The target was the bacterial large ribosomal subunit protein uL23.

Target sequence: MRDPHDIIIRPLLTEKTYGMMQDKRYTFKVAVDANKYQIKDAVEKIFDVKVKQVNTMNMRGKVKRMGANVGRRPNWKKAIVTLTSDSKAIQFFEGM

Starting minibinder sequence: SLYEIAENLMMIEHRLKKRMHKLERKGLLKRKKGRKKYKRYKKRLKKVQKKLKKYFKKIKKMNQ

A model of the two together, with the target as the first chain:
């Protein structure tokens, strides 16, 4: 079994995803090859919460310029994780 | 922006937790070197979490 911290790469926070936290919806960058069930399990283990639903989105890497050469950042996977109503919220700033 | 700063702190927090978990999982806390690394990560984690709490408070006030 993969380390949950290799499945959940990092949290994502924008004005939009901050607002979604009010509804116990949290956004992460996840391993590209991770499925919904692996993401659910990883989030539950890392944060000790109960996950209701996982929605994944395949994101296209942005084009980058390096002088005369043009490259593209790697494609990546985003996940929006919705907790059950009886779950505690994820607290990113509290000590564990 | 406040969101960008908070996101960066959340990323650092996540990486520190990953490193601490790795030390626990590999049994490295039985070694003095491993315990020393774990203490350093834990200390940095607490500082990051304290800063993160302040930024979330600022974001909350901004959105009122």
């Amino acid at each position: 079994m993969r380390d949950p911290h290799d499945i959940i790469i990092r949290p994502l926070l924008t004005e939009k995803t901050y607002g979604m936290m009010q509804d116990k919806r949290y956004t992460f960058k996840v391993a590209v090859d991770a499925n919904k069930y692996q993401i659910k399990d990883a989030v539950e283990k890392i944060f000790d919460v109960k996950v209701k639903q996982v929605n994944t989105m395949n994101m296209r890497g942005k084009v980058k310029r390096m002088g005369a050469n043009v490259g593209r950042r790697p494609n990546w996977k985003k996940a929006i994780v919705t907790l059950t109503s009886d779950s505690k919220a994820i607290q990113f700033f509290e000590g564990m | 922006s406040l969101y960008e700063i908070a996101e960066n702190l959340m990323m650092i927090e996540h990486r520190l937790k990953k490193r601490m978990h790795k030390l626990e999982r590999k049994g490295l806390l039985k070694r003095k070197k491993g315990r020393k690394k774990y203490k350093r990560y834990k200390k940095r984690l607490k500082k990051v979490q304290k800063k993160l709490k302040k930024y979330f408070k600022k974001i909350k006030k901004m959105n009122q």

All structures and binding effects described here were predicted by computation, and none was measured experimentally.

The first mutant, L52Y, altered a leucine in the binder's second helix that lay against target F92 and F93. Between this mutant and the reference, here the starting design, the better predicted binder was by far the reference. The mutant could not be placed reliably on the target. The bulkier tyrosine may have crowded the phenylalanines.

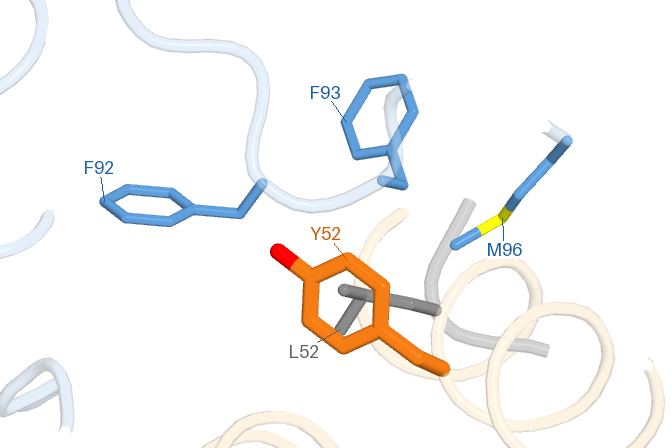
L52Y beside target F92, F93 and M96, with the old side chain gray, the new one orange and target residues blue. The close-ups each come from a single predicted structure, whose polar contacts are dashed; a bond that most other predictions lack is treated as absent in the text.

E7D/L52H changed the same leucine and a first-helix glutamate, which formed a salt bridge with target R10, touched L12 and L13, and hydrogen-bonded to the L13 backbone. With both substitutions in place, the binder was predicted to underperform the reference. Aspartate kept the polar links but lost target L12, while histidine touched F93 alone. Reduced packing at either position could have been responsible.

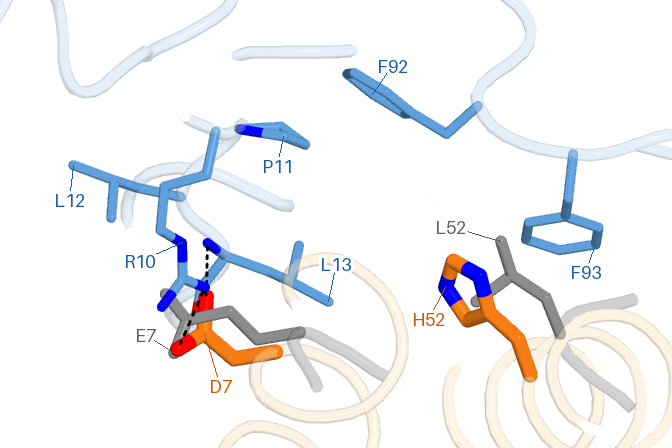
E7D/L52H with target R10 to L13, F92 and F93.

Next came A6F/N63Q, at a first-helix alanine that grazed target L13 and a second-helix asparagine that grazed target Y18. The pair severely hurt predicted binding. No dependable model of the complex emerged. The phenyl ring may have lacked room, although its effect was not isolated.

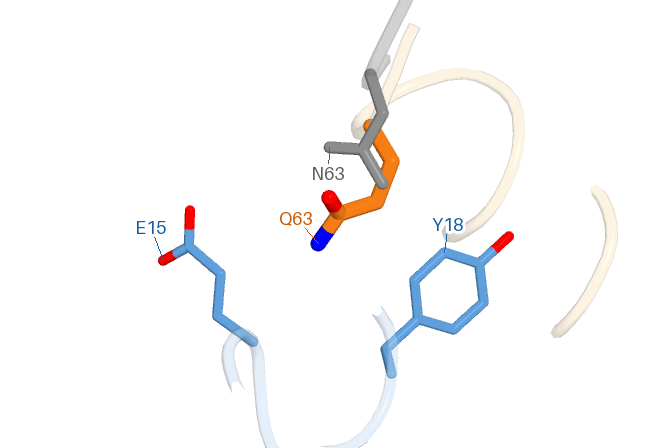
N63Q near target E15 and Y18.

R25M/K60R replaced a first-helix arginine paired with target D3 and a second-helix lysine at the fringe of target Y18. Of the mutant and the reference, neither was clearly the better predicted binder, and the reference stayed. Methionine made no lasting contact, and the new arginine remained peripheral, suggesting that the lost salt bridge contributed little.

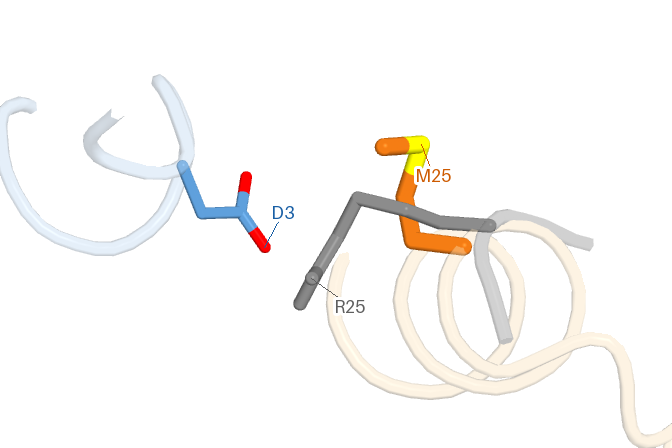
R25M near target D3.

M11Y/K22R changed a first-helix methionine resting on target R10 and a lysine in the same helix with no regular partner. So altered, the binder was predicted to outperform the reference, and it became the new one. Tyrosine still lay against target R10, while arginine gained a salt bridge to target D6. Aromatic rings pair well with guanidinium groups, so the ring, the new charge pair or both could have helped.

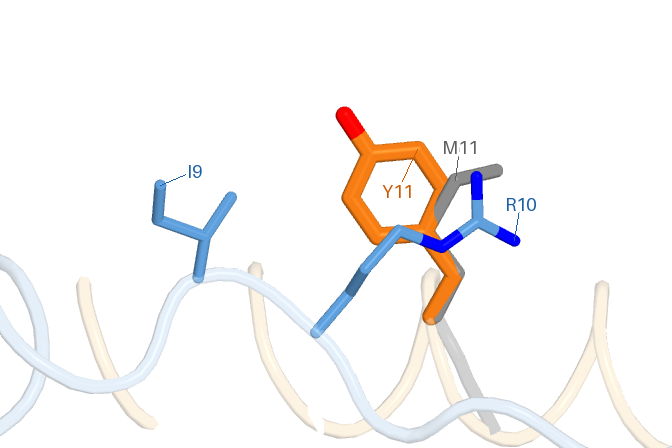
M11Y beside target I9 and R10.

K53F/F56Y concerned the second helix, where the lysine touched target F93 and the phenylalanine sat among target L13, Y18, F92 and F93. It greatly weakened modelled binding. Binder F53 added a contact with target M96, but Y56 lost target L13 and F92. A hydroxyl may have been poorly suited to that nonpolar patch, though either substitution could have caused the decline.

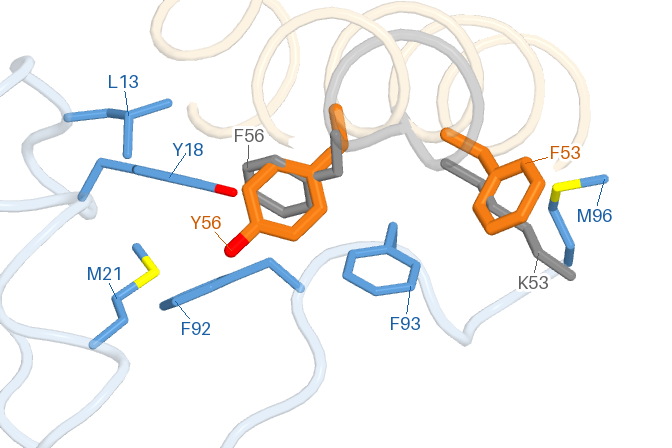
K53F/F56Y among target L13, Y18, M21, F92, F93 and M96.

M10A/L52R removed a first-helix methionine spanning target P11, L13 and F92, along with the leucine against F92 and F93. Of the two designs, the reference was expected to bind better. Alanine reached only target F92. Arginine hydrogen-bonded to the target backbone at F92 and E94, but binder positions 49, 52 and 53 all lost their packing with F93. The new bonds apparently did not repay the lost nonpolar contact.

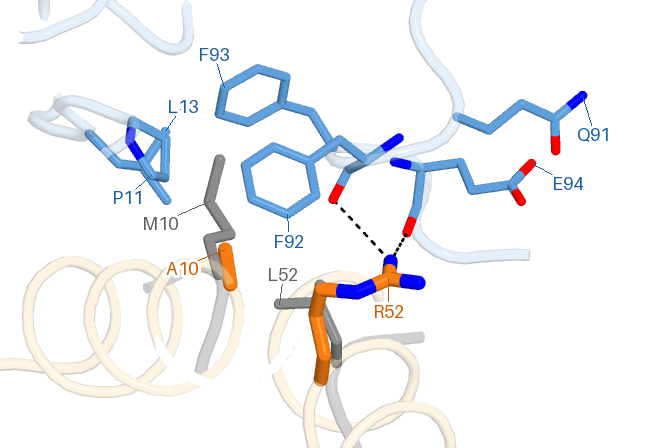
M10A/L52R with target P11, L13 and Q91 to E94.

H14Y/K18A lay in the first helix. The histidine touched target I8 and P11 and hydrogen-bonded to the I8 and I9 backbone, while the lysine touched target H5 and paired with D6. With these substitutions, the binder surpassed the reference in predicted binding and replaced it. Tyrosine kept the bond to target I8 and nestled among H5, I8, I9, R10, P11, I46 and F47, whereas alanine retained only H5. Fuller occupation of this largely nonpolar site plausibly outweighed the lost salt bridge, although neither substitution was tried alone.

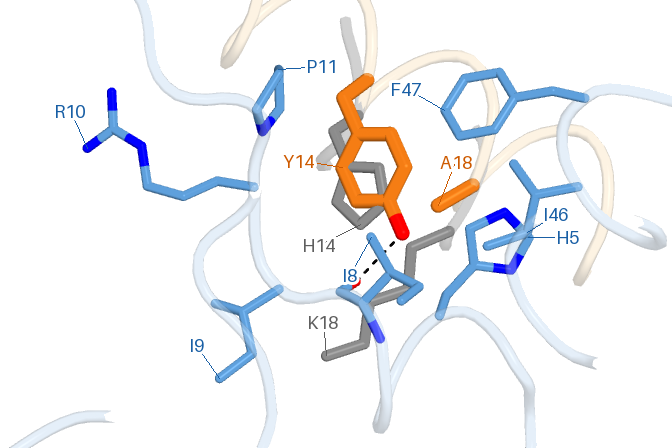
H14Y/K18A among target H5, I8 to P11, I46 and F47.

A18M/R25I then changed that alanine on target H5 and the arginine paired with target D3. It left predicted binding about the same and was not retained. Methionine found no partner beyond target H5, and isoleucine had no persistent contact. Again, the salt bridge from binder position 25 seemed dispensable.

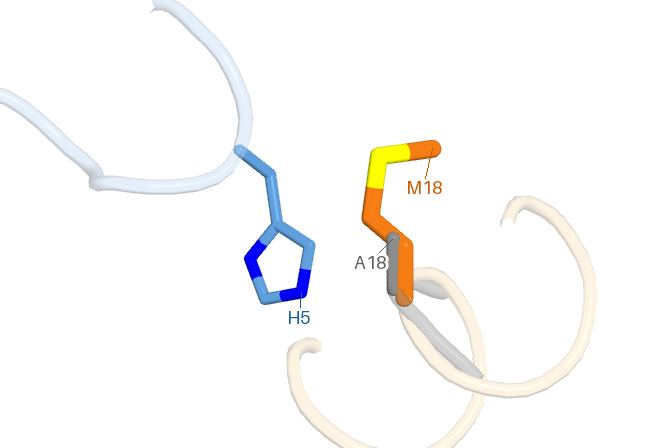
A18M beside target H5.

E7W/F56L replaced the glutamate that lay along target L12 and L13 and bonded to the L13 backbone, together with the phenylalanine then resting on target F93. Between mutant and reference, the prediction strongly favored the reference. The mutant's placement was too uncertain to assign contacts. A bulky indole at a backbone-binding site, loss of the ring at binder position 56, or both may have disrupted the fit.

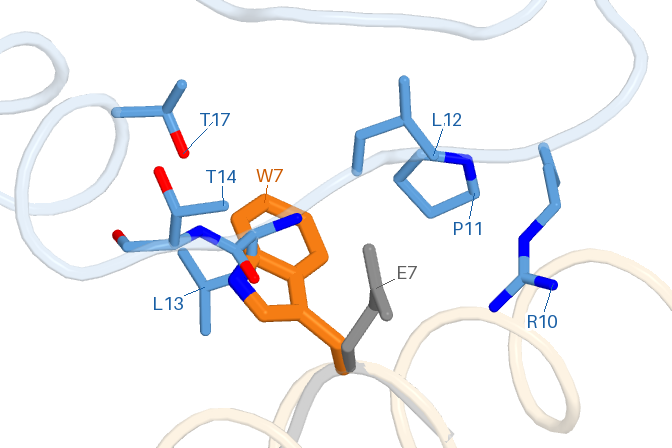
E7W laid onto the earlier design's pose, near target R10 to T14 and T17.

L52G removed the side chain that leaned on target F92 and F93. With glycine in place, the binder was predicted to outperform the reference and was carried forward. Glycine scarcely reached target F93, but binder L9 and M10 now packed against that residue, and binder E13 left F92 and hydrogen-bonded to the F93 backbone. Glycine usually destabilizes a helix, yet here it probably made room for target F93 to settle against the first helix. This would also fit the poorer results of the mutants carrying tyrosine, histidine or arginine at this position.

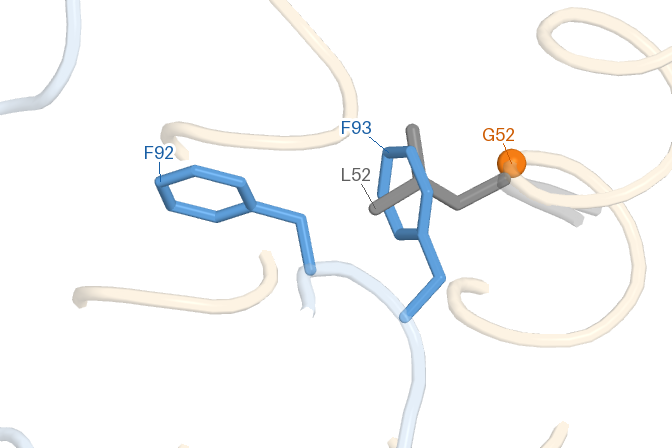
L52G beside target F92 and F93.

N63L revisited the asparagine near the binder's C terminus that skimmed target Y18. It made no appreciable difference to computed binding, so the reference stood. Leucine did pack against target Y18, while binder H21 lost touch with target H5. Extra packing at this edge seemed to offer little net benefit.

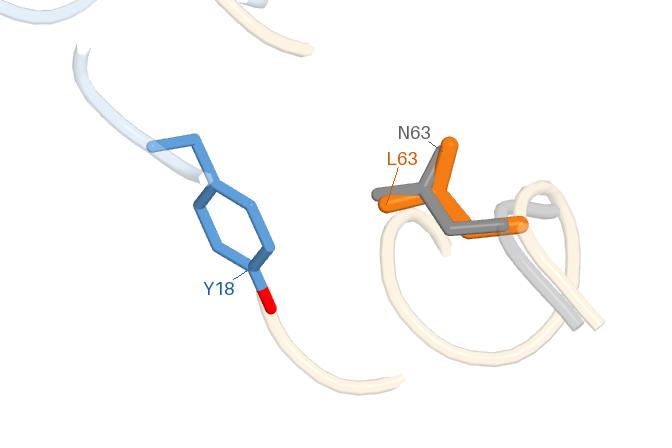
N63L beside target Y18.

E13Y/G52W exchanged the glutamate that touched target F93 and bonded to its backbone, and the glycine beside the same ring. Of the two designs, the reference was much the better predicted binder. Both new rings touched target F93, but the backbone bond disappeared, as did the packing by binder L9. Binder Y14 also lost its contact with target H5 and its bond to I8. Despite new contacts elsewhere, refilling the space at position 52 may have shifted the interface, with E13Y possibly adding to the cost.

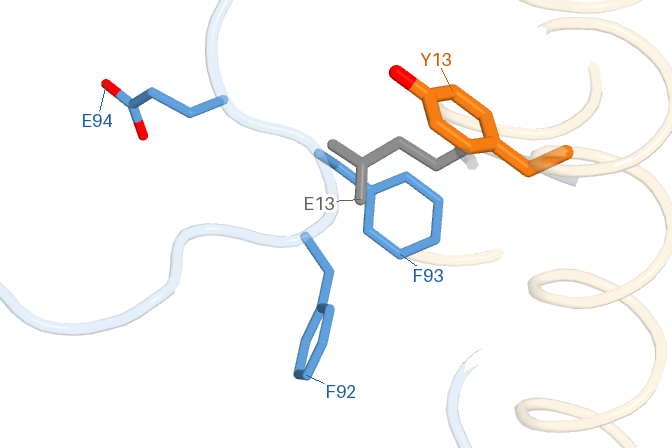
E13Y near target F92, F93 and E94.

Y11R replaced the tyrosine lying against target R10. With arginine there, the binder roughly matched the reference in predicted binding and was not adopted. Arginine still packed against target R10 despite their like charges, and binder R22 lost its salt bridge with target D6. Neither that bridge nor an aromatic ring at position 11 therefore appeared essential.

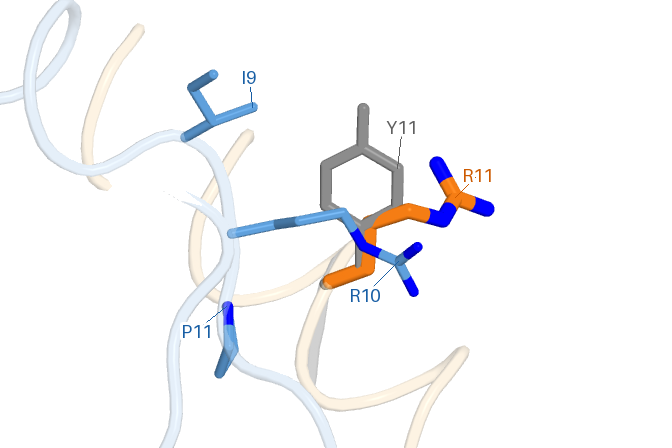
Y11R beside target I9, R10 and P11.

E13L changed only the glutamate that held the backbone of target F93 and packed against that residue. It hurt predicted binding. Leucine preserved the packing but could not supply the hydrogen bond, and binder F56 traded target F92 for M21. The polar link had probably helped position this target loop.

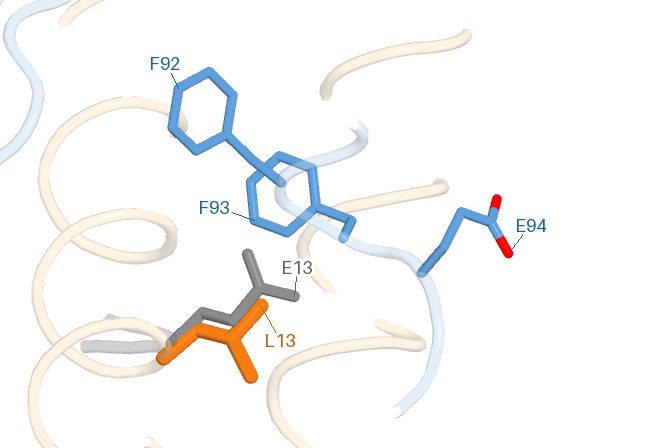
E13L near target F92, F93 and E94.

E13K/V48A altered the same glutamate and a second-helix valine in marginal contact with target F93. Of mutant and reference, the reference was expected to bind far better. Alanine remained marginal, while lysine bonded to the target backbone at F92, E94 and G95 instead of F93. Binder Y14 gained target F92 but lost H5 and I8. The new bonds may have favored a poorer alignment, although the smaller side chain at position 48 could also have mattered.

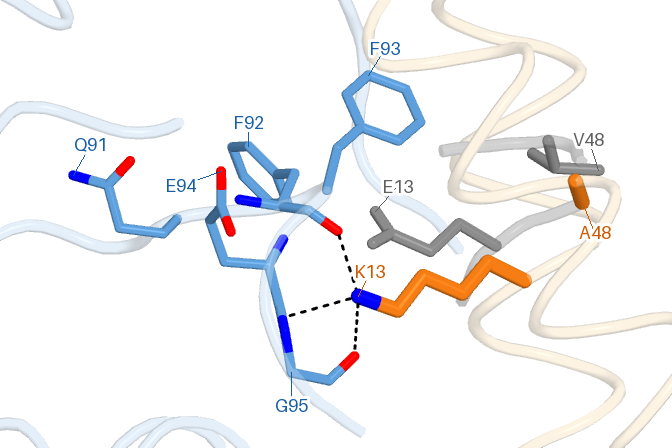
E13K/V48A with target Q91 to G95.

The best design overall carried M11Y/H14Y/K18A/K22R/L52G and was predicted to bind far better than the starting design, with a confidently modelled interface.

Final sequence: SLYEIAENLMYIEYRLKARMHRLERKGLLKRKKGRKKYKRYKKRLKKVQKKGKKYFKKIKKMNQ

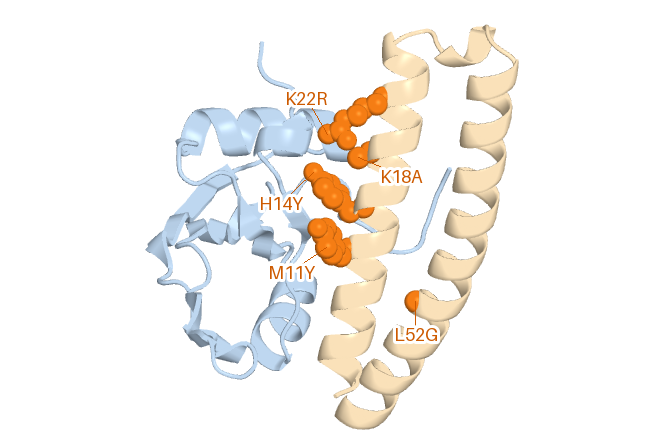
The final complex, with the target pale blue, the binder pale orange and side chains that differ from the start as orange spheres.

The predictions favored a binder that filled the site around target I8, P11, I46 and F47 while leaving room for target F93. Binder Y14, introduced together with A18, served the first purpose. G52 served the second, with binder L9 and M10 packing against F93 and E13 bonding to its backbone. Around these, the favored design kept binder M10 and F56 against target F92, E7 at target R10 and the L13 backbone, and Y3, F56 and I59 against target Y18. Binder positions 11, 18, 25, 60 and 63 tolerated alternatives, and individual salt bridges to target D3 and D6 seemed optional. The predictions disfavored bulk at binder position 52 and loss of the glutamate at 13. On the weaker evidence of paired substitutions, they also argued against large rings at 6 and 7, shortening M10, and replacing K53 or F56.